The target is a bacterial thioesterase domain-containing protein.

Target sequence: MNDQQHFMRLERMYLSAPYNQQLYHNNTIKVTREQAIITTEVMEKHFHGAGAMHGSVYFKLLDDAAFFAVNSIIKDYMVYTVSFNVNLLRPVGTGIIKSVGMVKHQARNRLVAEANLYDQEGKLAACGTGNFMRSPLKLGEMPEYTRELSDEG

Starting minibinder sequence: GPLTPAEEARLKKIIRQFARVFVKDSDEEAVDNVQRYLDNQDLTEAQKRQAIRDLLALLAEFRAAQQ

Computed backbone of the complex, before any changes:
């Protein structure tokens, strides 16, 4: 499987996941070697009681971008997050926001990736670093990864 | 089919939000990501092309304002 097919299959797996389809809207993902870019629309349903984006949404977007950046270079298995540190820098309101994940270190048993979250004005709203490992879950056995690609995905 | 006024307003709002988020990125990166969004919408190819033209115009506008 070439890199472009691998990236497209990862993108489809993300976009078809029930958590992403049901709880988030206007999602995009672009996977390239060692990088993933995710956008989503923040809505009031994502707010905590003080009227801004809940801290869990920061983690979700940072972790997903870092996760798919790491899986871009792992073609046989899913990875999983071992740990993730999050720095929350500013509150986020409604609108389209962007998370960018990048691989920083690759070793046999441990991968490290960083992610930055930008608010709807393009300002850095959070950043984080995660540790990842190969899981025993084979990508070739996952329906949304293995299904035939048609037009673009 | 043609967009209703409400659908058109929503699309324009979303495209403006994308332009803000990608203002410091290249045109190519912005277009690649926004095209993926548009391809998941019920839009004609002509409507998608117009949305991309609007995106590029907004990016140029926002970058000029930031100098």
């Amino acid at each position: 499987m070439n890199d472009q097919q691998h990236f497209m299959r990862l993108e489809r797996m993300y976009l078809s996941a029930p958590y992403n389809q049901q709880l988030y809207h206007n999602n995009t993902i672009k996977v390239t070697r060692e990088q993933a870019i995710i956008t989503t629309e923040v809505m009031e349903k994502h707010f905590h009681g003080a009227g801004a984006m809940h801290g869990s949404v920061y983690f979700k977007l940072l972790d997903d971008a870092a996760f798919f950046a790491v899986n871009s270079i792992i073609k046989d298995y899913m990875v999983y997050t071992v740990s993730f540190n999050v720095n929350l820098l500013r509150p986020v309101g409604t609108g389209i926001i962007k998370s960018v994940g990048m691989v920083k270190h690759q070793a046999r048993n441990r991968l490290v990736a960083e992610a930055n979250l930008y608010d709807q004005e393009g300002k850095l709203a959070a950043c984080g670093t995660g540790n990842f490992m190969r899981s025993p879950l084979k990508l070739g056995e996952m329906p949304e990864y293995t299904r035939e690609l048609s037009d673009e995905g | 089919g043609p967009l209703t006024p409400a659908e058109e307003a929503r699309l324009k709002k979303i495209i403006r939000q994308f332009a803000r988020v990608f203002v410091k990125d290249s045109d190519e990166e912005a277009v690649d990501n926004v095209q993926r969004y548009l391809d998941n919408q019920d839009l004609t190819e002509a409507q998608k092309r117009q949305a991309i033209r609007d995106l590029l115009a907004l990016l140029a506008e926002f970058r000029a304002a930031q100098q």

All structures and binding changes here are a computational model's predictions, not measurements.

The first candidate, F18N, is predicted to bind worse than the starting binder. F18, on the binder's first helix, rests against target T39 and I96, and with asparagine there the model cannot place the binder reliably. A small polar amide is probably a poor substitute for a ring that covers nonpolar surface. The start remains the parent sequence, the best design so far and the one that receives the next mutation.

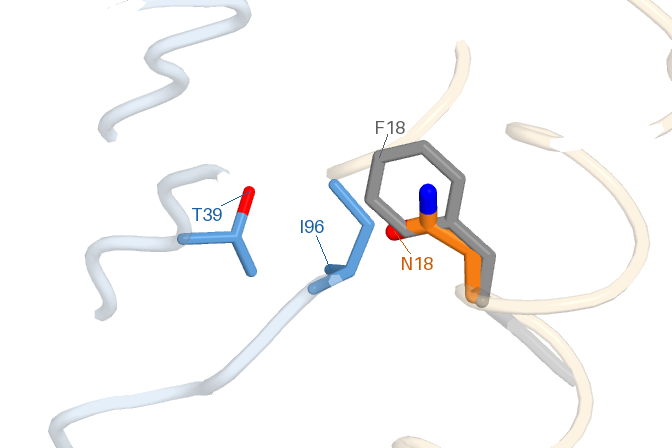
F18N beside target T39 and I96, with the old side chain in gray, the new one in orange and target residues in blue. The close-ups each come from a single predicted structure, whose polar contacts are dashed; the text follows the consensus of the predictions, so the two can differ.

Q17F, one position earlier on that helix, ranks lower than the parent sequence. The glutamine lies against target I96, whereas the phenylalanine version has no dependable binding pose. A ring next to an isoleucine sounds reasonable, but this spot may need a slimmer side chain or one that can hydrogen bond.

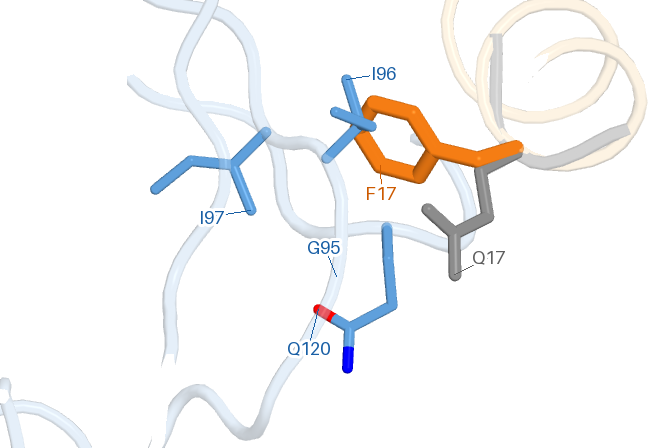
Q17F laid onto the parent pose, with target G95, I96, I97 and Q120.

On the second helix, R36Y is inferior by the score. R36 forms a salt bridge with target E11 and leans on target K30. Tyrosine has neither the positive charge nor the flexible reach of arginine, which may be why the binder's placement becomes uncertain.

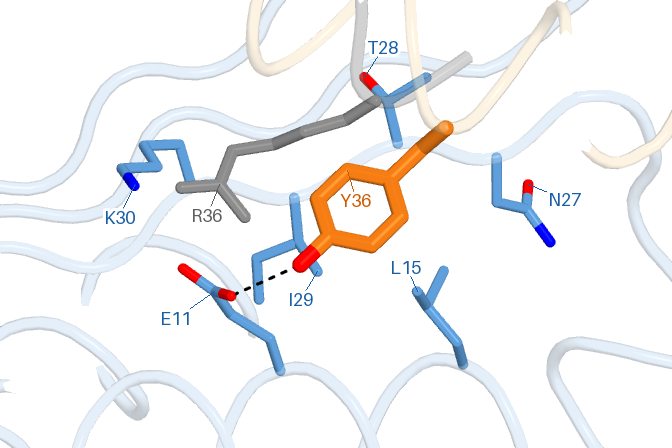
R36Y among target E11, L15, N27, T28, I29 and K30.

With V21R, predicted binding is worse. V21, on the first helix, only grazes target I96, K98, D119, Q120 and G122, and the arginine candidate yields no trustworthy complex. Target D119 might seem an inviting partner, but a long cation could also be repelled by target K98 or be costly to bury beside I96.

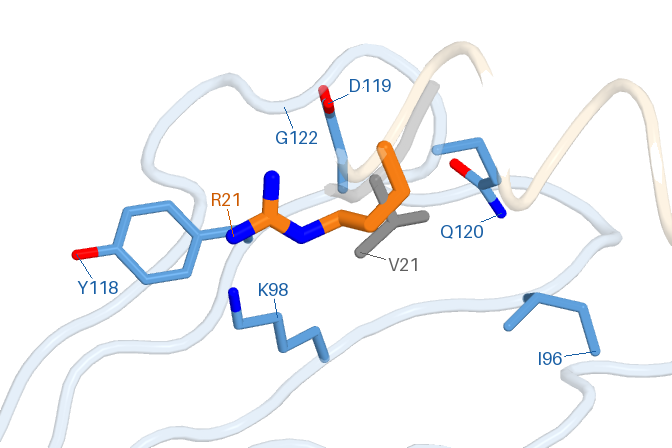
V21R with target I96, K98, Y118, D119, Q120 and G122.

The pair Y37I/D39H, both on the second helix, ranks lower. In the parent sequence Y37 lies across target N26 and T28, while D39 has no lasting contact with the target. The candidate does not settle into a reliable pose. Losing the tyrosine's broad face is a plausible cause, though the effects of the two mutations cannot be separated.

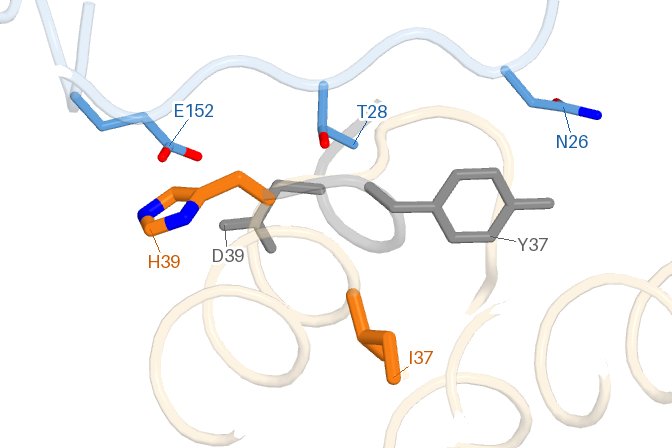
Y37I/D39H superimposed on the parent pose, near target N26, T28 and E152.

R10Q/V21Q puts two glutamines on the first helix and is predicted to bind worse. R10 only brushes target N26, and V21 sits loosely by target I96 and K98, yet the model loses confidence in the complex once both are replaced. The lost charge, the added polarity at position 21, or both could be responsible.

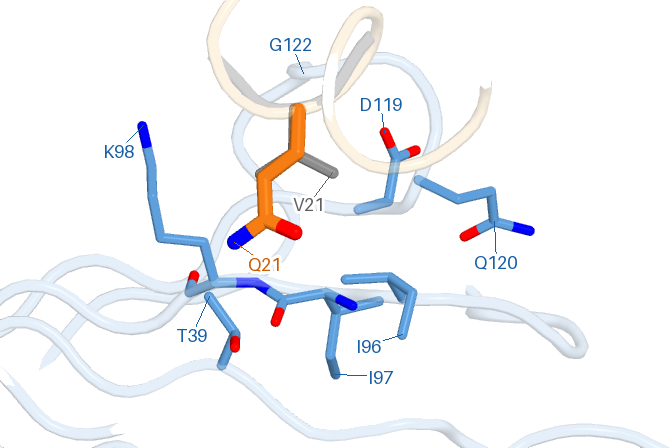
V21Q laid onto the parent pose, with target residues including I96, K98, D119 and Q120.

R36K ranks about level with the parent sequence. Lysine keeps the salt bridge to target E11 and hydrogen bonds to the backbone of target I29, but its charge sits close to that of target K30. The pose also shifts, bringing binder I14 onto target I96, binder F22 onto target I37, and binder N33 into a hydrogen bond with target T28. Gains and costs may roughly cancel, and R36 stays.

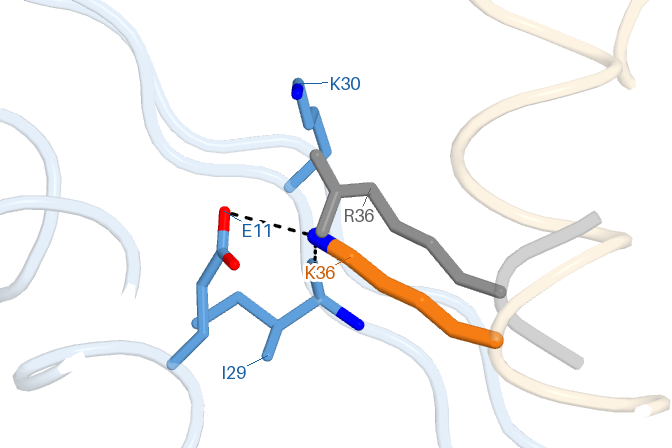
R36K next to target E11, I29 and K30.

R36I, at the same position, comes out inferior by the score. Short, branched and neutral, isoleucine cannot replace the salt bridge to target E11, and no convincing pose emerges. Taken with the tyrosine and lysine results, this suggests that position 36 needs a long, positively charged side chain.

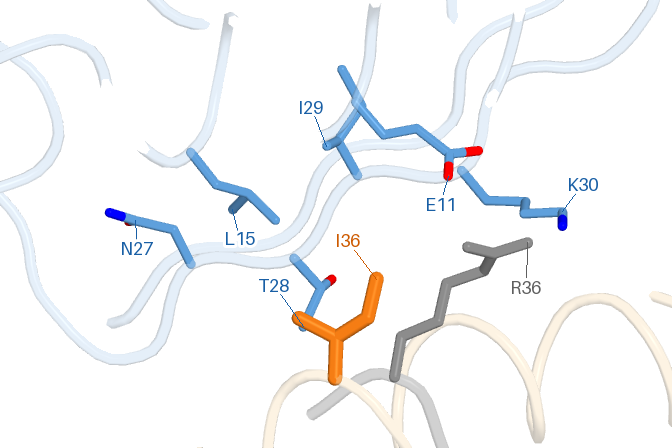
R36I surrounded by target E11, L15, N27, T28, I29 and K30.

Combining R36K/Y37L gives a candidate that ranks lower. The parent's contacts from R36 to target E11 and K30, and from Y37 to target N26 and T28, give way to an uncertain placement. Since R36K alone is about neutral, suspicion falls on Y37L, at least in this combination. Both candidates with an aliphatic residue at 37 do worse, hinting that tyrosine better suits this polar patch.

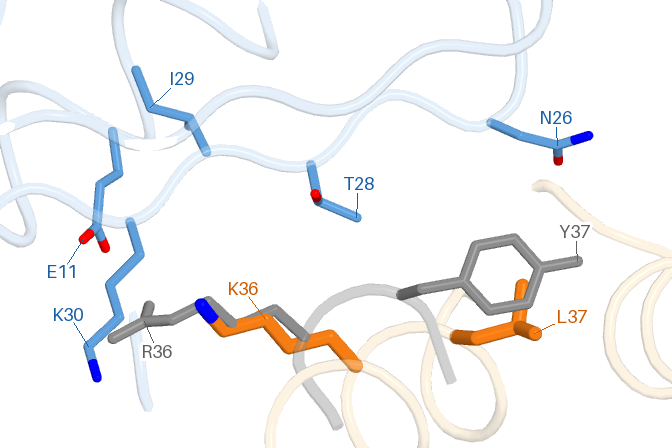
R36K/Y37L overlaid on the parent pose, with target E11, N26, T28, I29 and K30.

V21L/E29T changes one residue on each helix and is predicted to bind far better. Where valine made only glancing contact, L21 nestles against target I96, I97, K98 and Y118, with a backbone hydrogen bond to K98. T29 hardly reaches target I37, which E29 rested on. The pose shifts too, so that binder I14, Q17 and R20 meet target I96, Q120 and E121, respectively. Leucine plausibly fills space that valine leaves open, without the polarity of arginine or glutamine, but neither mutation is tested alone. Both go into the new parent sequence.

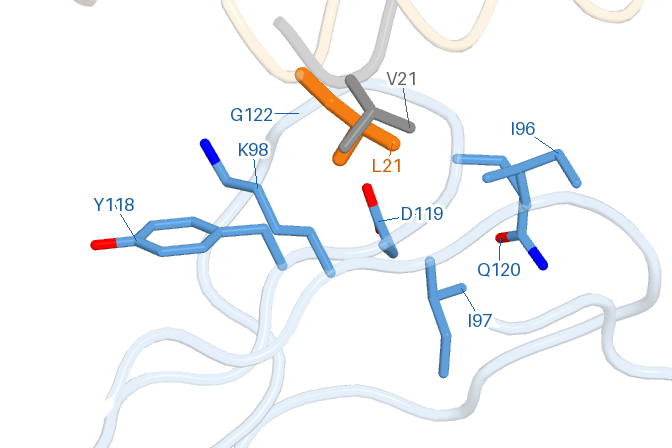
V21L with target I96, I97, K98, Y118, D119, Q120 and G122.

Adding N40Q, at the end of the second helix, makes a candidate that is superior by the score. N40 scarcely reaches target N27, while Q40 lies against target N26 and hydrogen bonds to the N27 backbone. The extra methylene seems to bring the same amide chemistry within range. Q40 is carried forward.

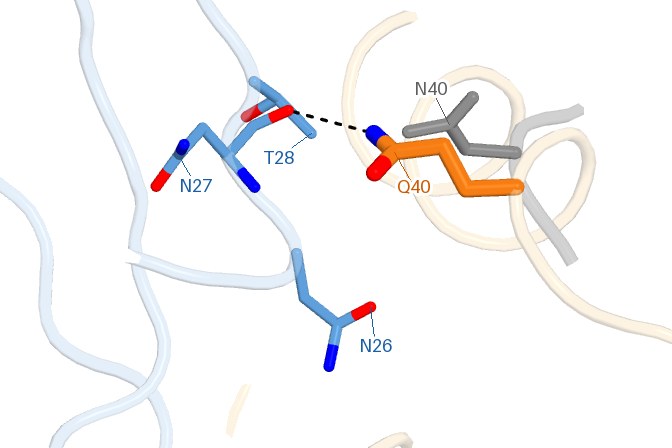
N40Q alongside target N26, N27 and T28.

T29W ranks lower than this updated parent sequence. Threonine, on the second helix, just skims target I37, whereas tryptophan presses on target K30, T32 and I37, and binder R36 gains contact with K30 as well. The added contacts do not explain the drop, so touching more of the target is no guarantee of a higher rank. T29 stays.

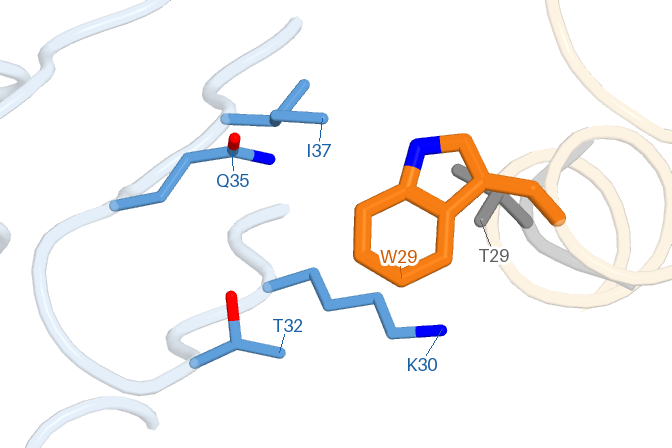
T29W near target K30, T32, Q35 and I37.

One helical turn along, N33V is predicted to bind better. The asparagine has only marginal contact with target T28, K30 and I37. Valine settles against target K30, and binder T29 and R36 now close in on that lysine too. A lysine has a hydrocarbon stem beneath its charged tip, and a compact nonpolar residue probably suits that stem. V33 joins the parent sequence.

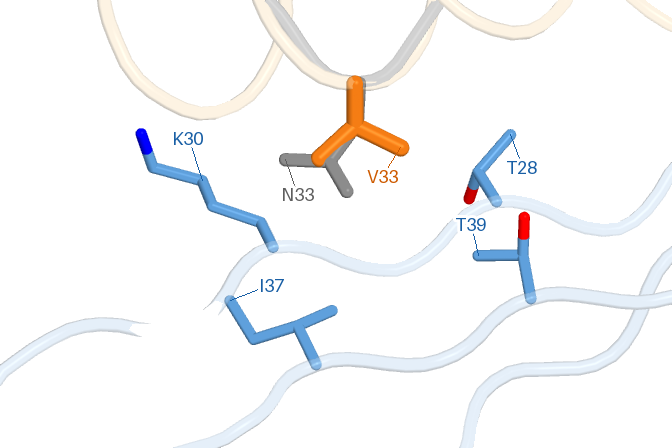
N33V with target T28, K30, I37 and T39.

D25Y, in the loop between the first two helices, ranks far lower. The aspartate forms a salt bridge with target K98, and tyrosine trades this for contact with target I37. The size of the drop suggests that pairing with the lysine's charge is worth much more than the new packing, although aspartate may also help shape the loop.

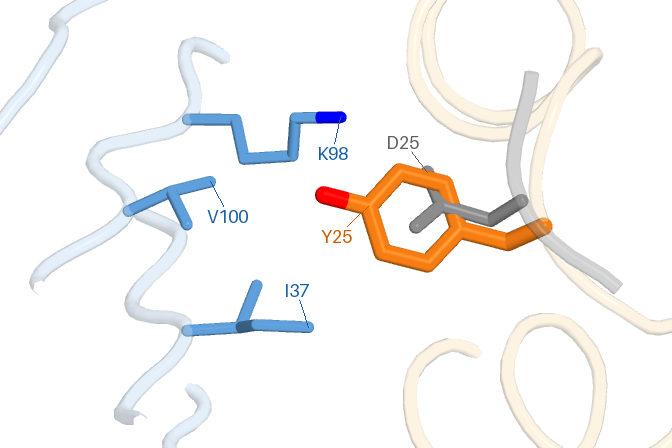
D25Y beside target I37, K98 and V100.

For D32V/V33K, on the second helix, predicted binding is far worse. In the parent sequence both residues touch target K30, with D32 supplying a salt bridge, and after the swap the model finds no reliable way to seat the binder. The candidate removes a negative charge and adds a positive one beside a target lysine. Repulsion is a likely contributor, but each mutation's share is unknown.

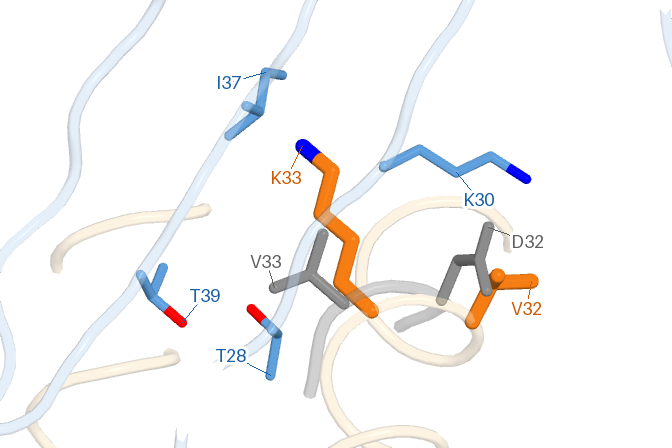
D32V/V33K with target T28, K30, I37 and T39.

A6E/K24G leaves the ranking essentially unchanged. Position 6 is on the first helix and position 24 is in the following loop, and neither holds a steady contact with the target before or after. That probably explains why the altered charge and flexibility matter so little. Neither mutation is kept.

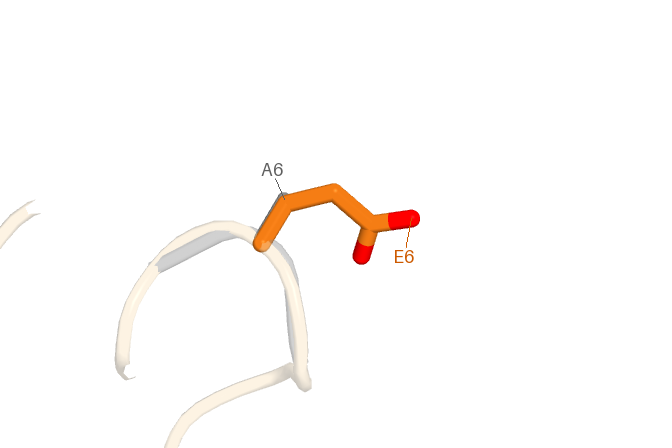
A6E, with no target residue close enough to be drawn.

V34F comes out about even with the parent sequence. Neither valine nor phenylalanine engages the target consistently from this spot on the second helix. Elsewhere, binder F18 loses its contact with target T39, apparently at little cost, and V34 is retained.

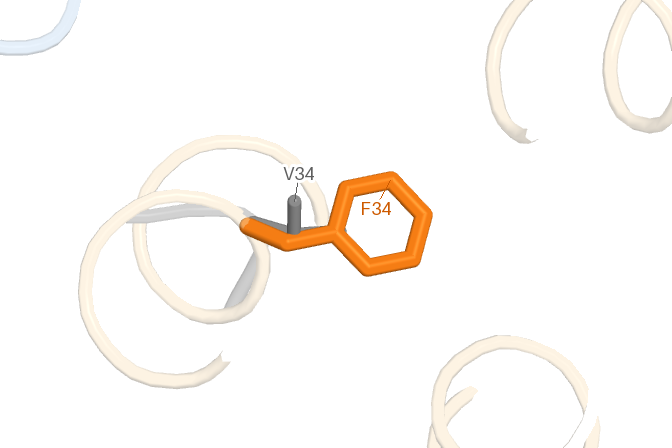
V34F, with no target residue near enough to appear.

The best design overall is therefore V21L/E29T/N33V/N40Q, which is predicted to bind far better than the start and has a confidently modelled interface.

Final sequence: GPLTPAEEARLKKIIRQFARLFVKDSDETAVDVVQRYLDQQDLTEAQKRQAIRDLLALLAEFRAAQQ

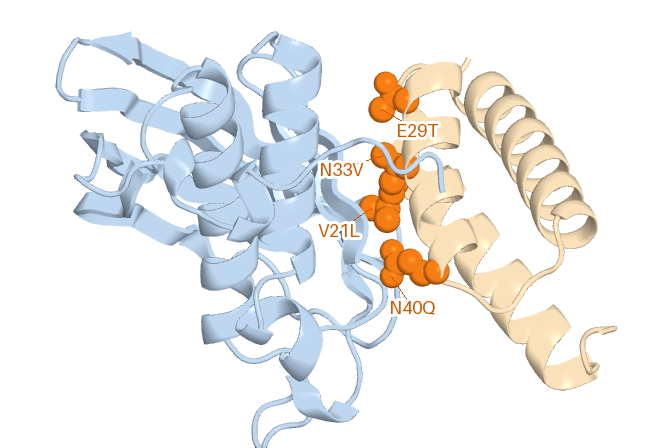
The whole final complex, with the target in pale blue, the binder in pale orange and side chains that differ from the start as orange spheres.

Against this target, the predictions favor a first helix with a nonpolar face. Binder I14, F18, L21 and F22 together cover target I37, T39, I96, I97, K98 and Y118. Position 18 prefers phenylalanine to asparagine, and leucine at 21, tested only alongside T29, belongs to the largest gain. Polar residues border this face: binder Q17 hydrogen bonds to the backbone of target I96, while binder R10 and R20 form salt bridges with target E41 and E121.

Along the loop and second helix, the predictions favor matched charges and well-fitted side chains. That means acids at binder positions 25 and 32 for target K98 and K30, and arginine or lysine at 36 for target E11. It also means compact residues at 29 and 33 against target K30, tyrosine at 37 on target N26, and glutamine at 40 to reach the backbone of target N27. Binder positions 6, 24 and 34 tolerate the changes tried.

The changes to avoid, by these predictions, are neutral replacements for binder D25 or R36, large aromatics at 17 or 29, asparagine at 18 and arginine at 21. Glutamine at 21, aliphatic residues at 37 and D32V/V33K also look unfavorable, though that evidence comes only from paired mutations.